Student: The target is a ricin B lectin domain-containing protein from Streptomyces.

Target sequence: MSRSIRAALATAAGLTALVGGTATAHAAPVASAPALAKLQAAHSGKCLTTTNGSFNNGANAAQSTCVDGLDNQVFELAPAGDGTFEIRAKHSGKCLEVRGGGTKAGDNVWQWWCGEGDHQRWRFRLVEVAKELFELRPEHAPNQCLDVYDSQTADGANVTQFTCNGGDNQRWRILPVAG

Starting binder: MTPEEYADELEEQASKLSPESRELIELLVEGIRDFPDLQTPLGRIRRWLRKNMGWTEEEVEEFEREYERRR

The predicted pose of the binder on its target:
């Protein structure tokens, strides 16, 4: 069953250098400008925001009044493969994720350093063409949607994942931001 | 739905949107099409081990656990 794990780790370390170098697939469309955007919740008109502009792992995601030039409301939508995207906070470079890879409705969403988990991979589904609204679905739990908790409209209202139900608090407008 | 089918669906719907939204969705479509495989160093190693060394899924998972332990 197990091939030599120690030998494989040494080979993988060498292959990581070679494969990482040969598989610079991340470079191919990097010449294109990054897709920077604010994410505006349809029910409130407010923007996804990393609380207090924190740079830390575990800094919470909440909604707040959209403010031009506020970098903790700006996200890079970076292709992550297989039709998924990372949603990277511009101010911190960290990835939007569902805490701990939780699969339950209500599990929290925050920023964390970017890794390889599907809970940091998102699918954008255009669900209302006339209003240009998307669902943002985490790859690890595809029946869940990025959700402003309990449809709250106030600044500071928490953002979680929640079972997709078509509510406007789970529908987001993607507002382009010049880089 | 496959990533290709998803990109085709997004592109078809984009023709119905405002010019600004269409431009953004076209960038998303390009991202989907240009990056068909997972874009992580570990994902590339995983695929190489499965394809070239004949590793089983369980062997790869054990390697990934050891890799993460040593990071």
């Amino acid at each position: 069953m197990s091939r030599s794990i120690r030998a494989a780790l040494a080979t993988a370390a060498g292959l990581t250098a070679l494969v990482g170098g040969t598989a610079t697939a991340h470079a191919a469309p990097v010449a294109s400008a990054p897709a920077l955007a604010k994410l505006q919740a349809a029910h409130s008109g407010k923007c996804l925001t990393t609380t207090n502009g924190s740079f830390n792992n575990g800094a919470n995601a909440a909604q707040s009044t959209c403010v031009d030039g506020l970098d903790n409301q700006v996200f890079e939508l970076a292709p992550a493969g297989d039709g998924t995207f990372e949603i990277r906070a511009k101010h911190s470079g960290k990835c939007l994720e569902v805490r701990g890879g939780g699969t339950k409705a209500g599990d929290n969403v925050w920023q964390w350093w970017c890794g390889e988990g599907d809970h940091q991979r998102w699918r954008f589904r255009l669900v209302e063409v006339a209003k240009e609204l998307f669902e943002l679905r985490p790859e690890h739990a595809p029946n869940q949607c990025l959700d402003v908790y309990d449809s709250q409209t106030a600044d500071g209202a928490n953002v979680t994942q929640f079972t997709c139900n078509g509510g406007d608090n789970q529908r987001w407008r993607i507002l382009p931001v010049a880089g | 739905m496959t990533p290709e089918e998803y990109a085709d669906e997004l592109e078809e719907q984009a023709s119905k949107l405002s010019p600004e939204s269409r431009e953004l969705i076209e960038l998303l479509v390009e991202g989907i099409r240009d990056f068909p495989d997972l874009q992580t160093p570990l994902g590339r190693i995983r695929r190489w081990l499965r394809k070239n060394m004949g590793w089983t899924e369980e062997e790869v998972e054990e390697f990934e656990r050891e890799y993460e332990r040593r990071r």

Tutor: Every structure and effect here comes from comparing computed models of the complex, and nothing is measured.

Student: I'm worried E66Y might wreck binding. Should I be?

Tutor: No, predicted binding is about the same. Glu66, in the binder's fourth helix, rests against target Leu9. Tyrosine also reaches target Ile5, but to no clear benefit, so the starting design stays.

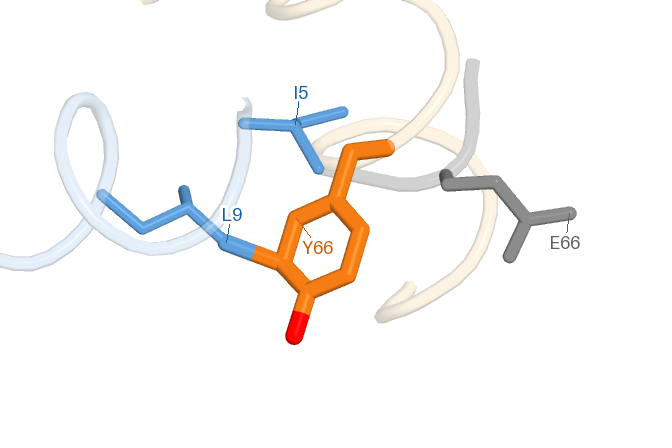
E66Y beside target Ile5 and Leu9, with the old side chain in gray, the new one in orange and target residues in blue. These views use one predicted model apiece and draw its polar contacts as dashes; only those that persist from model to model count as bonds in the text.

Student: Could L17I, L28I and E58D cost the binder some of its grip?

Tutor: Yes, the predicted grip loosens, and they are dropped. Binder Leu17, in a loop, lies against target Glu132, and Leu28, in the second helix, against target Leu77 and Phe85. Glu58 has no stable partner. Isoleucine branches closer to the backbone and may fit less well, but the variant's placement is too uncertain to tell.

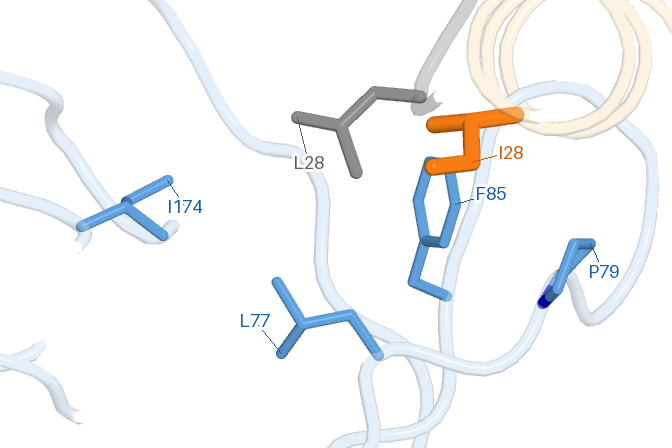
L28I, overlaid on the earlier pose, with target Leu77, Pro79, Phe85 and Ile174.

Student: Is the M53E variant a stronger or weaker binder than the best design so far?

Tutor: Stronger in the prediction, so it carries forward. Neither side chain at this third-helix position holds the target. Elsewhere, binder Ile45 gains target Ala12, while binder Leu49 and Phe63 gain target Ala8, so the effect may be indirect.

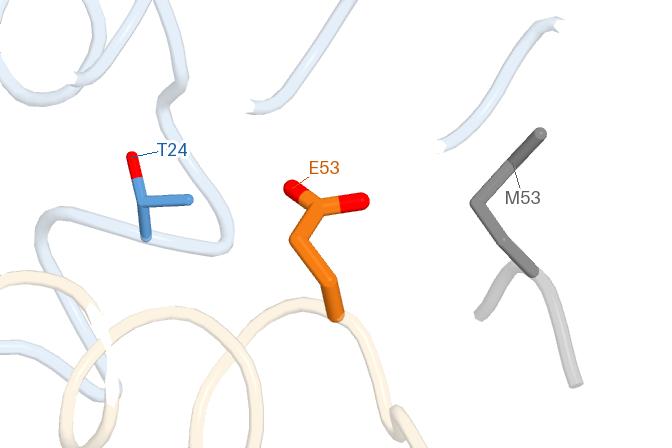
M53E with target Thr24.

Student: Does a variant with Y6Q, S21L and L38N retain, exceed or fall short of that binding?

Tutor: It is predicted to exceed it and becomes the best design so far. In the binder's first helix, Tyr6 packs on target Phe124 and hydrogen-bonds to its backbone; glutamine bonds instead to target Arg123 and the Gly83 backbone. Leu21, in the second helix, gives up serine's hydrogen bond to target Glu132 but packs against it and Ile174. Loop residue Asn38 bonds to target Arg121, which leucine only brushes. Any of them could contribute.

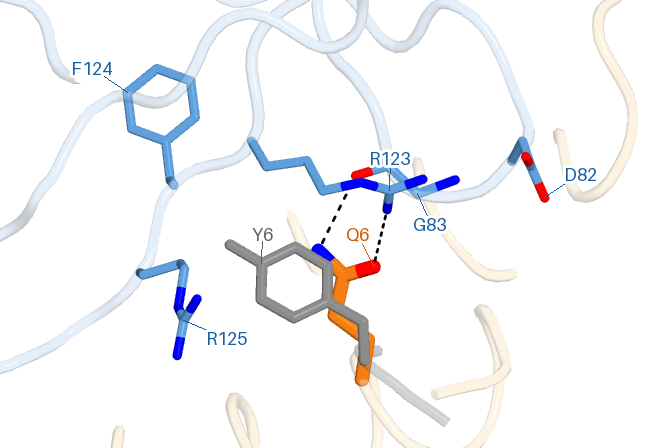
Y6Q with target Gly83, Arg123 and Phe124.

Student: What's the verdict on G31L, K51R and R70Q?

Tutor: Neutral, with predicted binding about level, so none is kept here. Leu31, in the binder's second helix, covers target Pro79 and Phe85, where glycine only grazes Pro79. Binder position 51 stays unengaged, and Gln70 mostly loses arginine's contact with target Leu9. The pose shifts, and gains may offset losses.

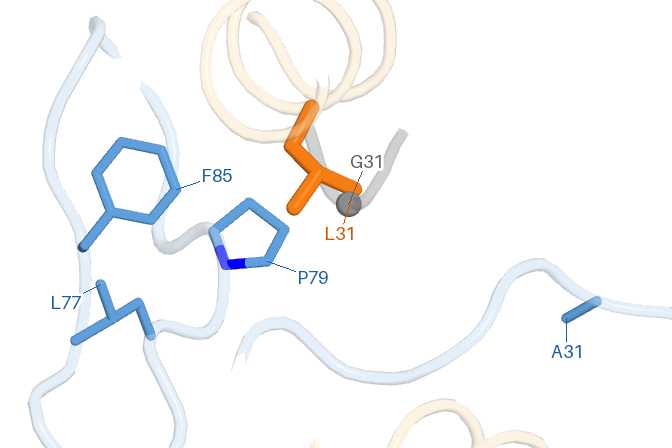
G31L with target Leu77, Pro79 and Phe85.

Student: How would binding shift if the binder took on K51R alone?

Tutor: It is not expected to shift, and lysine stays. The swap preserves the positive charge, and neither side chain finds a steady target partner from this spot in the third helix.

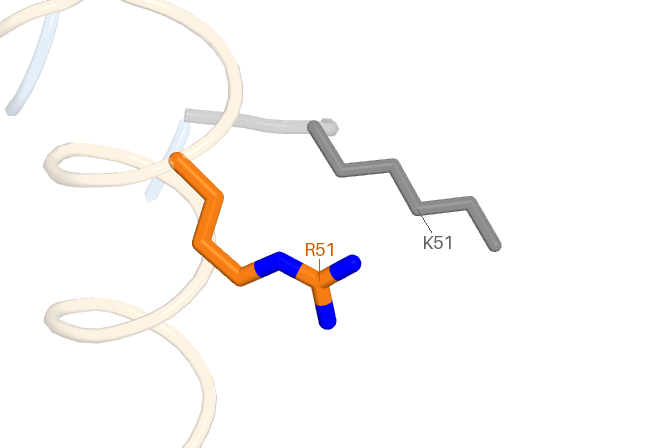
K51R, with no target residue close enough to draw.

Student: Should I worry that L21F, L24F and D37R might wreck binding?

Tutor: Yes, it is predicted to worsen sharply, so they are discarded. Both new rings in the binder's second helix touch more of the target than the leucines do, Phe21 adding target Phe134 and Pro176, and Phe24 adding Leu77 among others. Arg37 loses aspartate's faint contacts. The binder moves, however, separating its Ile25 from target Phe134 and breaking its Pro36 backbone bond to target Asp82. The rings may be too bulky.

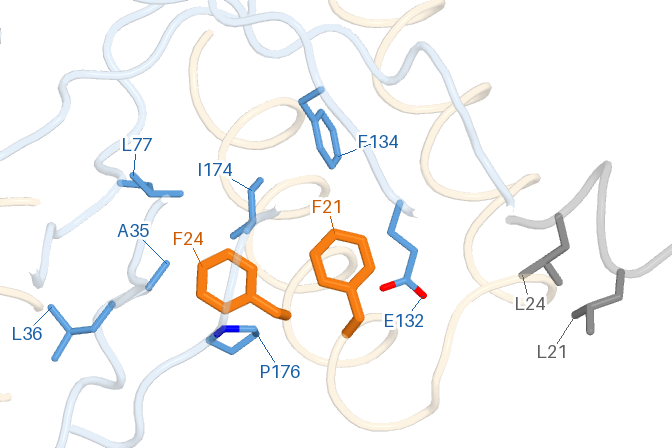
L21F and L24F with target Leu77, Phe134, Ile174 and Pro176.

Student: Could L24I, E53G and E62D loosen the grip?

Tutor: Yes, the modelled grip loosens, and they are left behind. Binder Ile24 keeps target Pro176 but trades Ile174 for Ala35. Gly53 loses a faint touch on target Arg3, and the shorter Asp62 leaves target Met1, only skimming Ile5. Glycine can also destabilize a helix, so the cause is unclear.

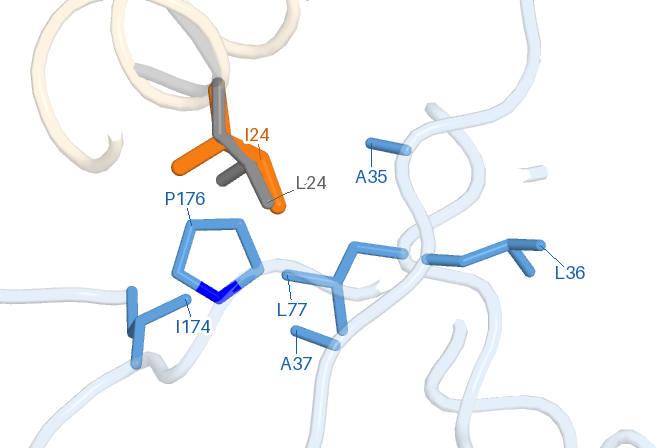
L24I with target Ala35, Ile174 and Pro176.

Student: Is the variant with P36Y, E68I and R69T stronger or weaker?

Tutor: Much weaker by prediction, and it is rejected. Binder Pro36 makes a backbone hydrogen bond with target Asp82, whereas positions 68 and 69 have no lasting contacts. Proline's rigidity may shape the loop for that bond, though the variant has no reliable pose to check.

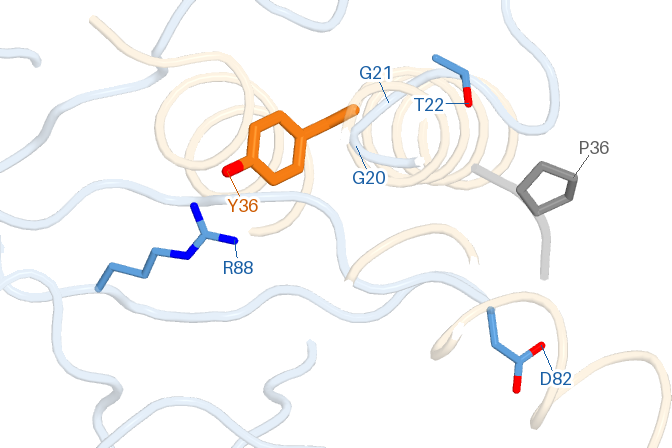
P36Y, overlaid on the earlier pose, with target Asp82 and Arg88.

Student: With G31L, R47L, K51R and N52E, does the binder retain, exceed or fall short of the best design so far?

Tutor: It exceeds it in the models, and all four carry forward. Binder Leu31 again covers target Pro79 and Phe85. As the pose shifts, previously idle third-helix positions engage: Leu47 lies on target Pro79, Ala80 and Gly81, Arg51 forms a salt bridge with target Glu86, and Glu52 forms one with target Arg88. That may offset Arg51 sitting near Arg88's like charge. G31L and K51R bring no gain in the earlier steps, which points to the other two or to the combination.

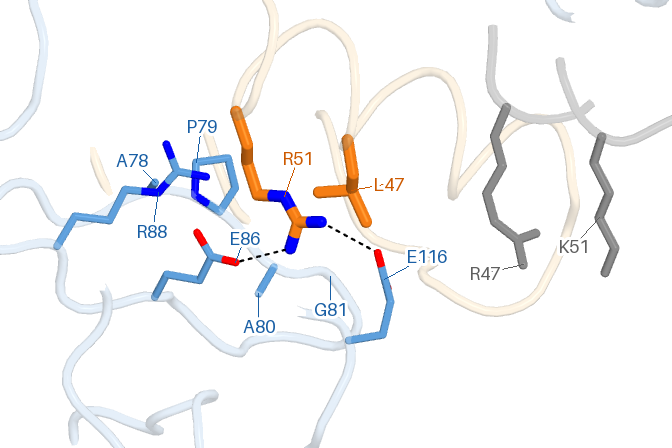
K51R and R47L with target Pro79, Ala80, Glu86 and Arg88.

Student: What's the verdict on L27Q, W48Y and E64V?

Tutor: Unfavourable, with weaker predicted binding, so they go. Like leucine, Gln27 in the binder's second helix touches target Ala35, and it adds hydrogen bonds to the target backbone at Ala33 and Pro34. Binder positions 48 and 64 have no steady contacts before or after. The binder sits differently, and the contacts don't explain the loss.

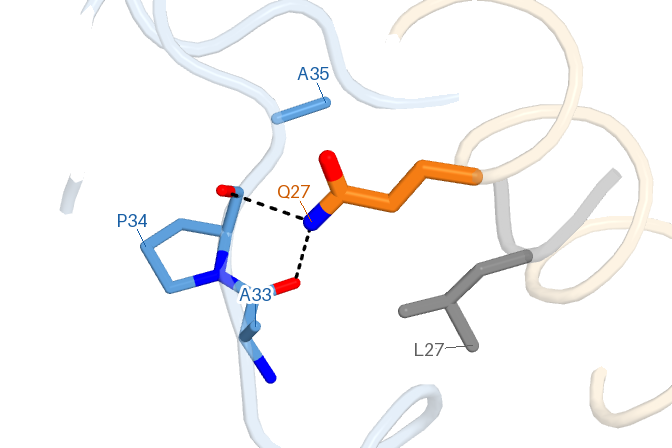
L27Q with target Ala33, Pro34 and Ala35.

Student: How would binding shift with only W48Y?

Tutor: It is predicted to stay put, and tryptophan remains. Neither ring in this third-helix position grips the target consistently. That suggests the previous loss involves L27Q or E64V.

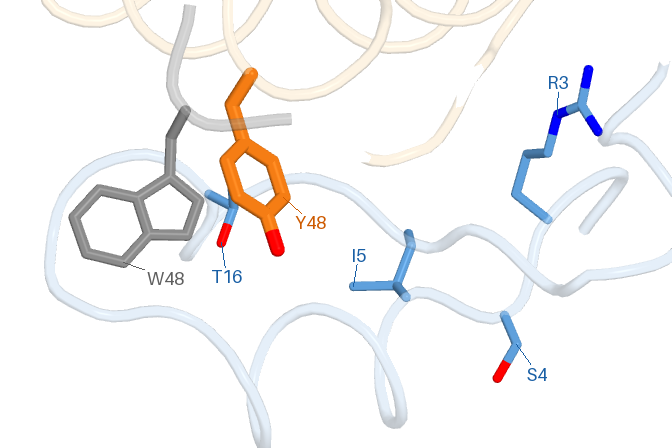
W48Y with target Arg3, Ser4, Ile5 and Thr16.

Student: I'm worried about I25V, L27T, F35I and P36A. Should I be?

Tutor: Yes, predicted binding drops steeply, and none survives. The smaller binder Val25 barely reaches target Phe134, and Thr27 leaves target Ala35. In the loop, Ile35 keeps phenylalanine's contact with target Pro79, but Ala36 lacks the backbone bond to target Asp82. Binder Asn38 and Leu47 also let go of target Ala80, so several losses probably add up.

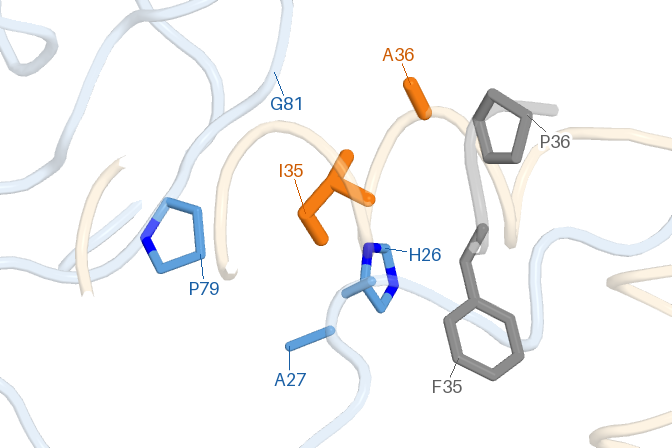
F35I and P36A with target Ala27, Pro79 and Gly81.

Student: Could W48Y with E57P cost some grip?

Tutor: No, the computed grip tightens, and both are kept. Binder Tyr48 still has no steady partner, and Pro57 loses glutamate's light touch on target Ser32. Since W48Y alone is neutral, the proline or the pairing seems responsible. Proline may steady the start of the fourth helix; the pose shifts, but the contacts offer no explanation.

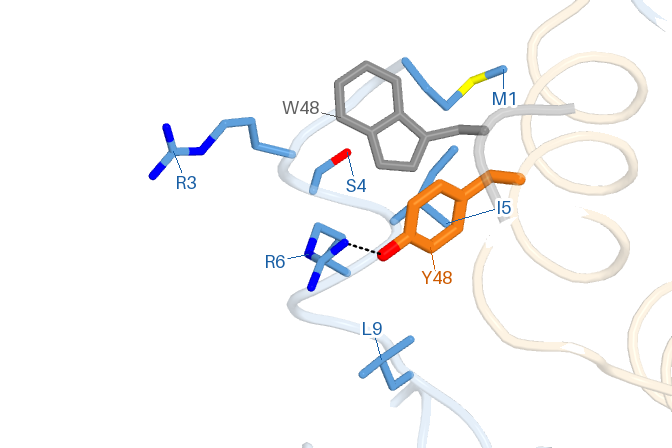
W48Y with target Arg3, Ile5 and Leu9.

Student: Do V60L, R70Q and R71Q make a stronger or weaker binder?

Tutor: Stronger, as predicted, giving a new best design so far. These lie in the binder's fourth helix and tail, and only Gln70 even grazes the target, at Leu9. Elsewhere, binder Arg50 gains packing on target Pro79, and Arg51 on target Ala78 and Glu86, although binder Phe35 loses a backbone bond to target Asp82. The benefit looks indirect.

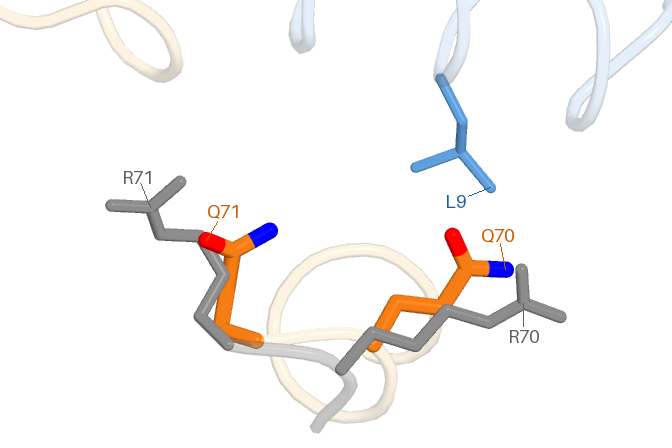
R70Q and R71Q with target Leu9.

Student: Does a variant with L17V, L49E, G54P and E62F retain, exceed or fall short of that?

Tutor: It falls far short in the prediction and is set aside. Binder Val17 still touches target Glu132, but the charged Glu49 loses leucine's packing on target Ala8. Phe62 leaves target Ile5 for Trp113. Loop residue Gly54 hydrogen-bonds to the backbone of target Ser32, and proline, which has no backbone NH and bends far less freely, loses that bond. These losses plausibly act together.

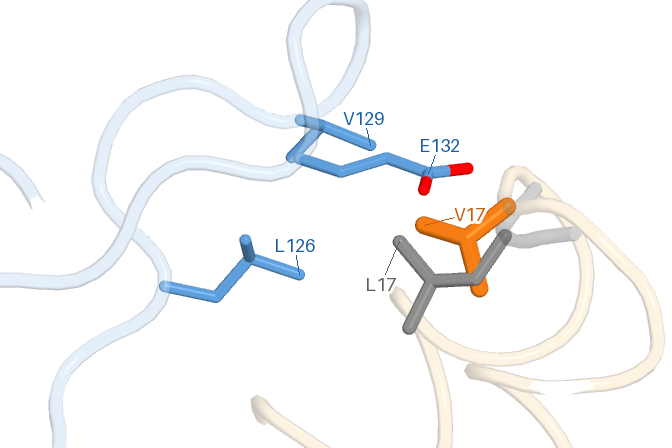
L17V with target Leu126, Val129 and Glu132.

Student: What's the verdict on E20Q and Y67W?

Tutor: Neutral: predicted binding hardly changes, so neither is adopted. Binder Gln20 sits more firmly on target Pro176 than glutamate does, while Trp67 loses tyrosine's slight contact with target Leu9. Both positions seem peripheral.

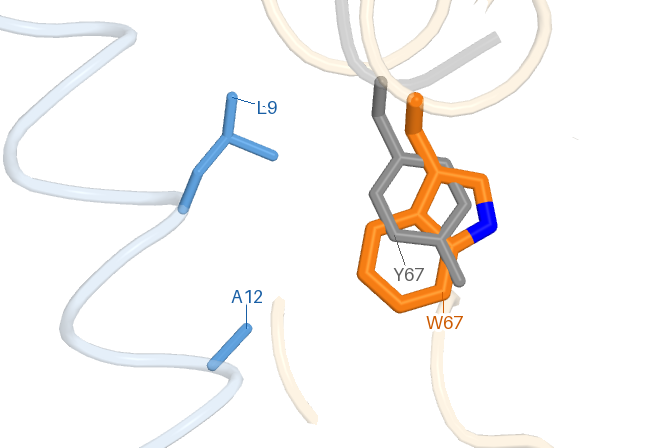
Y67W with target Leu9 and Ala12.

Student: How would binding shift with L28V, F35L and Q70N?

Tutor: It is expected to weaken greatly, so they are not kept. Binder Val28 holds target Phe85 but no longer reaches Leu77, Leu35 only skims target Pro79, and Asn70 grazes target Leu9 as glutamine does. The binder's Gln6 also loses target Arg123, and its Ile25 loses target Phe134. Smaller side chains probably leave the hydrophobic surface underfilled.

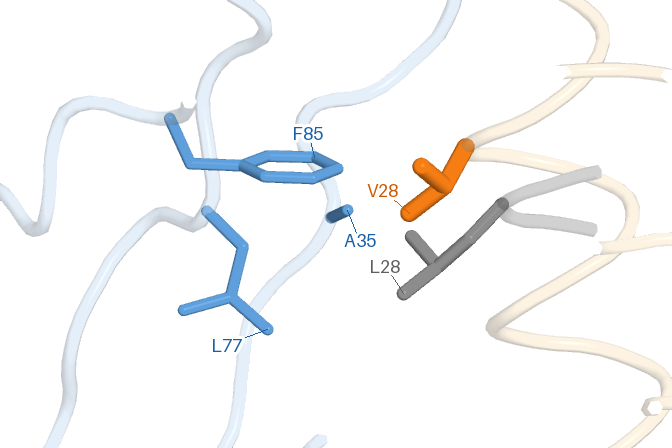
L28V with target Ala35, Leu77 and Phe85.

Student: Which design comes out best overall?

Tutor: The one from the step with V60L, R70Q and R71Q, which also carries Y6Q, S21L, G31L, L38N, R47L, W48Y, K51R, N52E, M53E and E57P. Its modelled interface is confident, and it is predicted to bind far better than the start.

Final binder: MTPEEQADELEEQASKLSPELRELIELLVELIRDFPDNQTPLGRIRLYLRREEGWTPEELEEFEREYERQQ

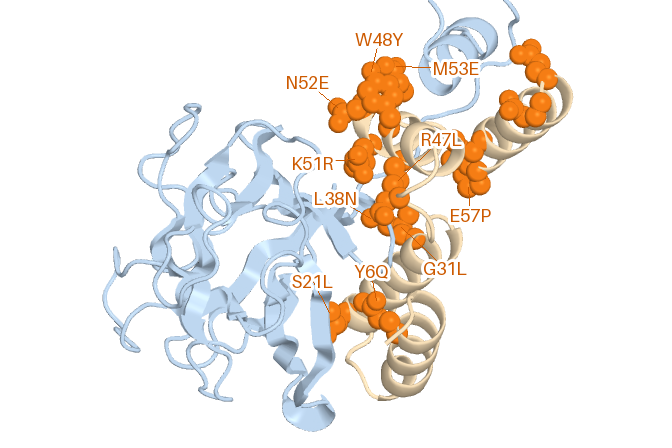
The final complex, with the target pale blue, the binder pale orange and side chains that differ from the start as orange spheres.

Student: So what does this target want from a binder?

Tutor: The predictions favor a hydrophobic second helix, with binder Leu21, Leu24, Ile25, Leu27, Leu28, Leu31 and Ile32 covering the target's strand surface around Ala35, Leu77, Phe85, Phe134, Ile174 and Pro176. Binder Phe35 and Leu47 pack on target Pro79, while Ile45, Leu49 and Phe63 meet the target helix at Ala8, Leu9 and Ala12.

Around that packing, they favor polar partners: binder Gln6 for target Arg123, Ser18 for target Glu132, and the Arg51 and Glu52 pair for target Glu86 and Arg88. Binder Pro36 and Gly54 supply backbone bonds to target Asp82 and Ser32.

They disfavor aromatic rings at binder positions 21 and 24, smaller or beta-branched replacements in the hydrophobic patch, a charge at 49, and replacing Pro36 or Gly54. Those substitutions all come in groups, so each individual warning is an inference. Extra contacts alone do not ensure better predicted binding, especially when they displace existing ones.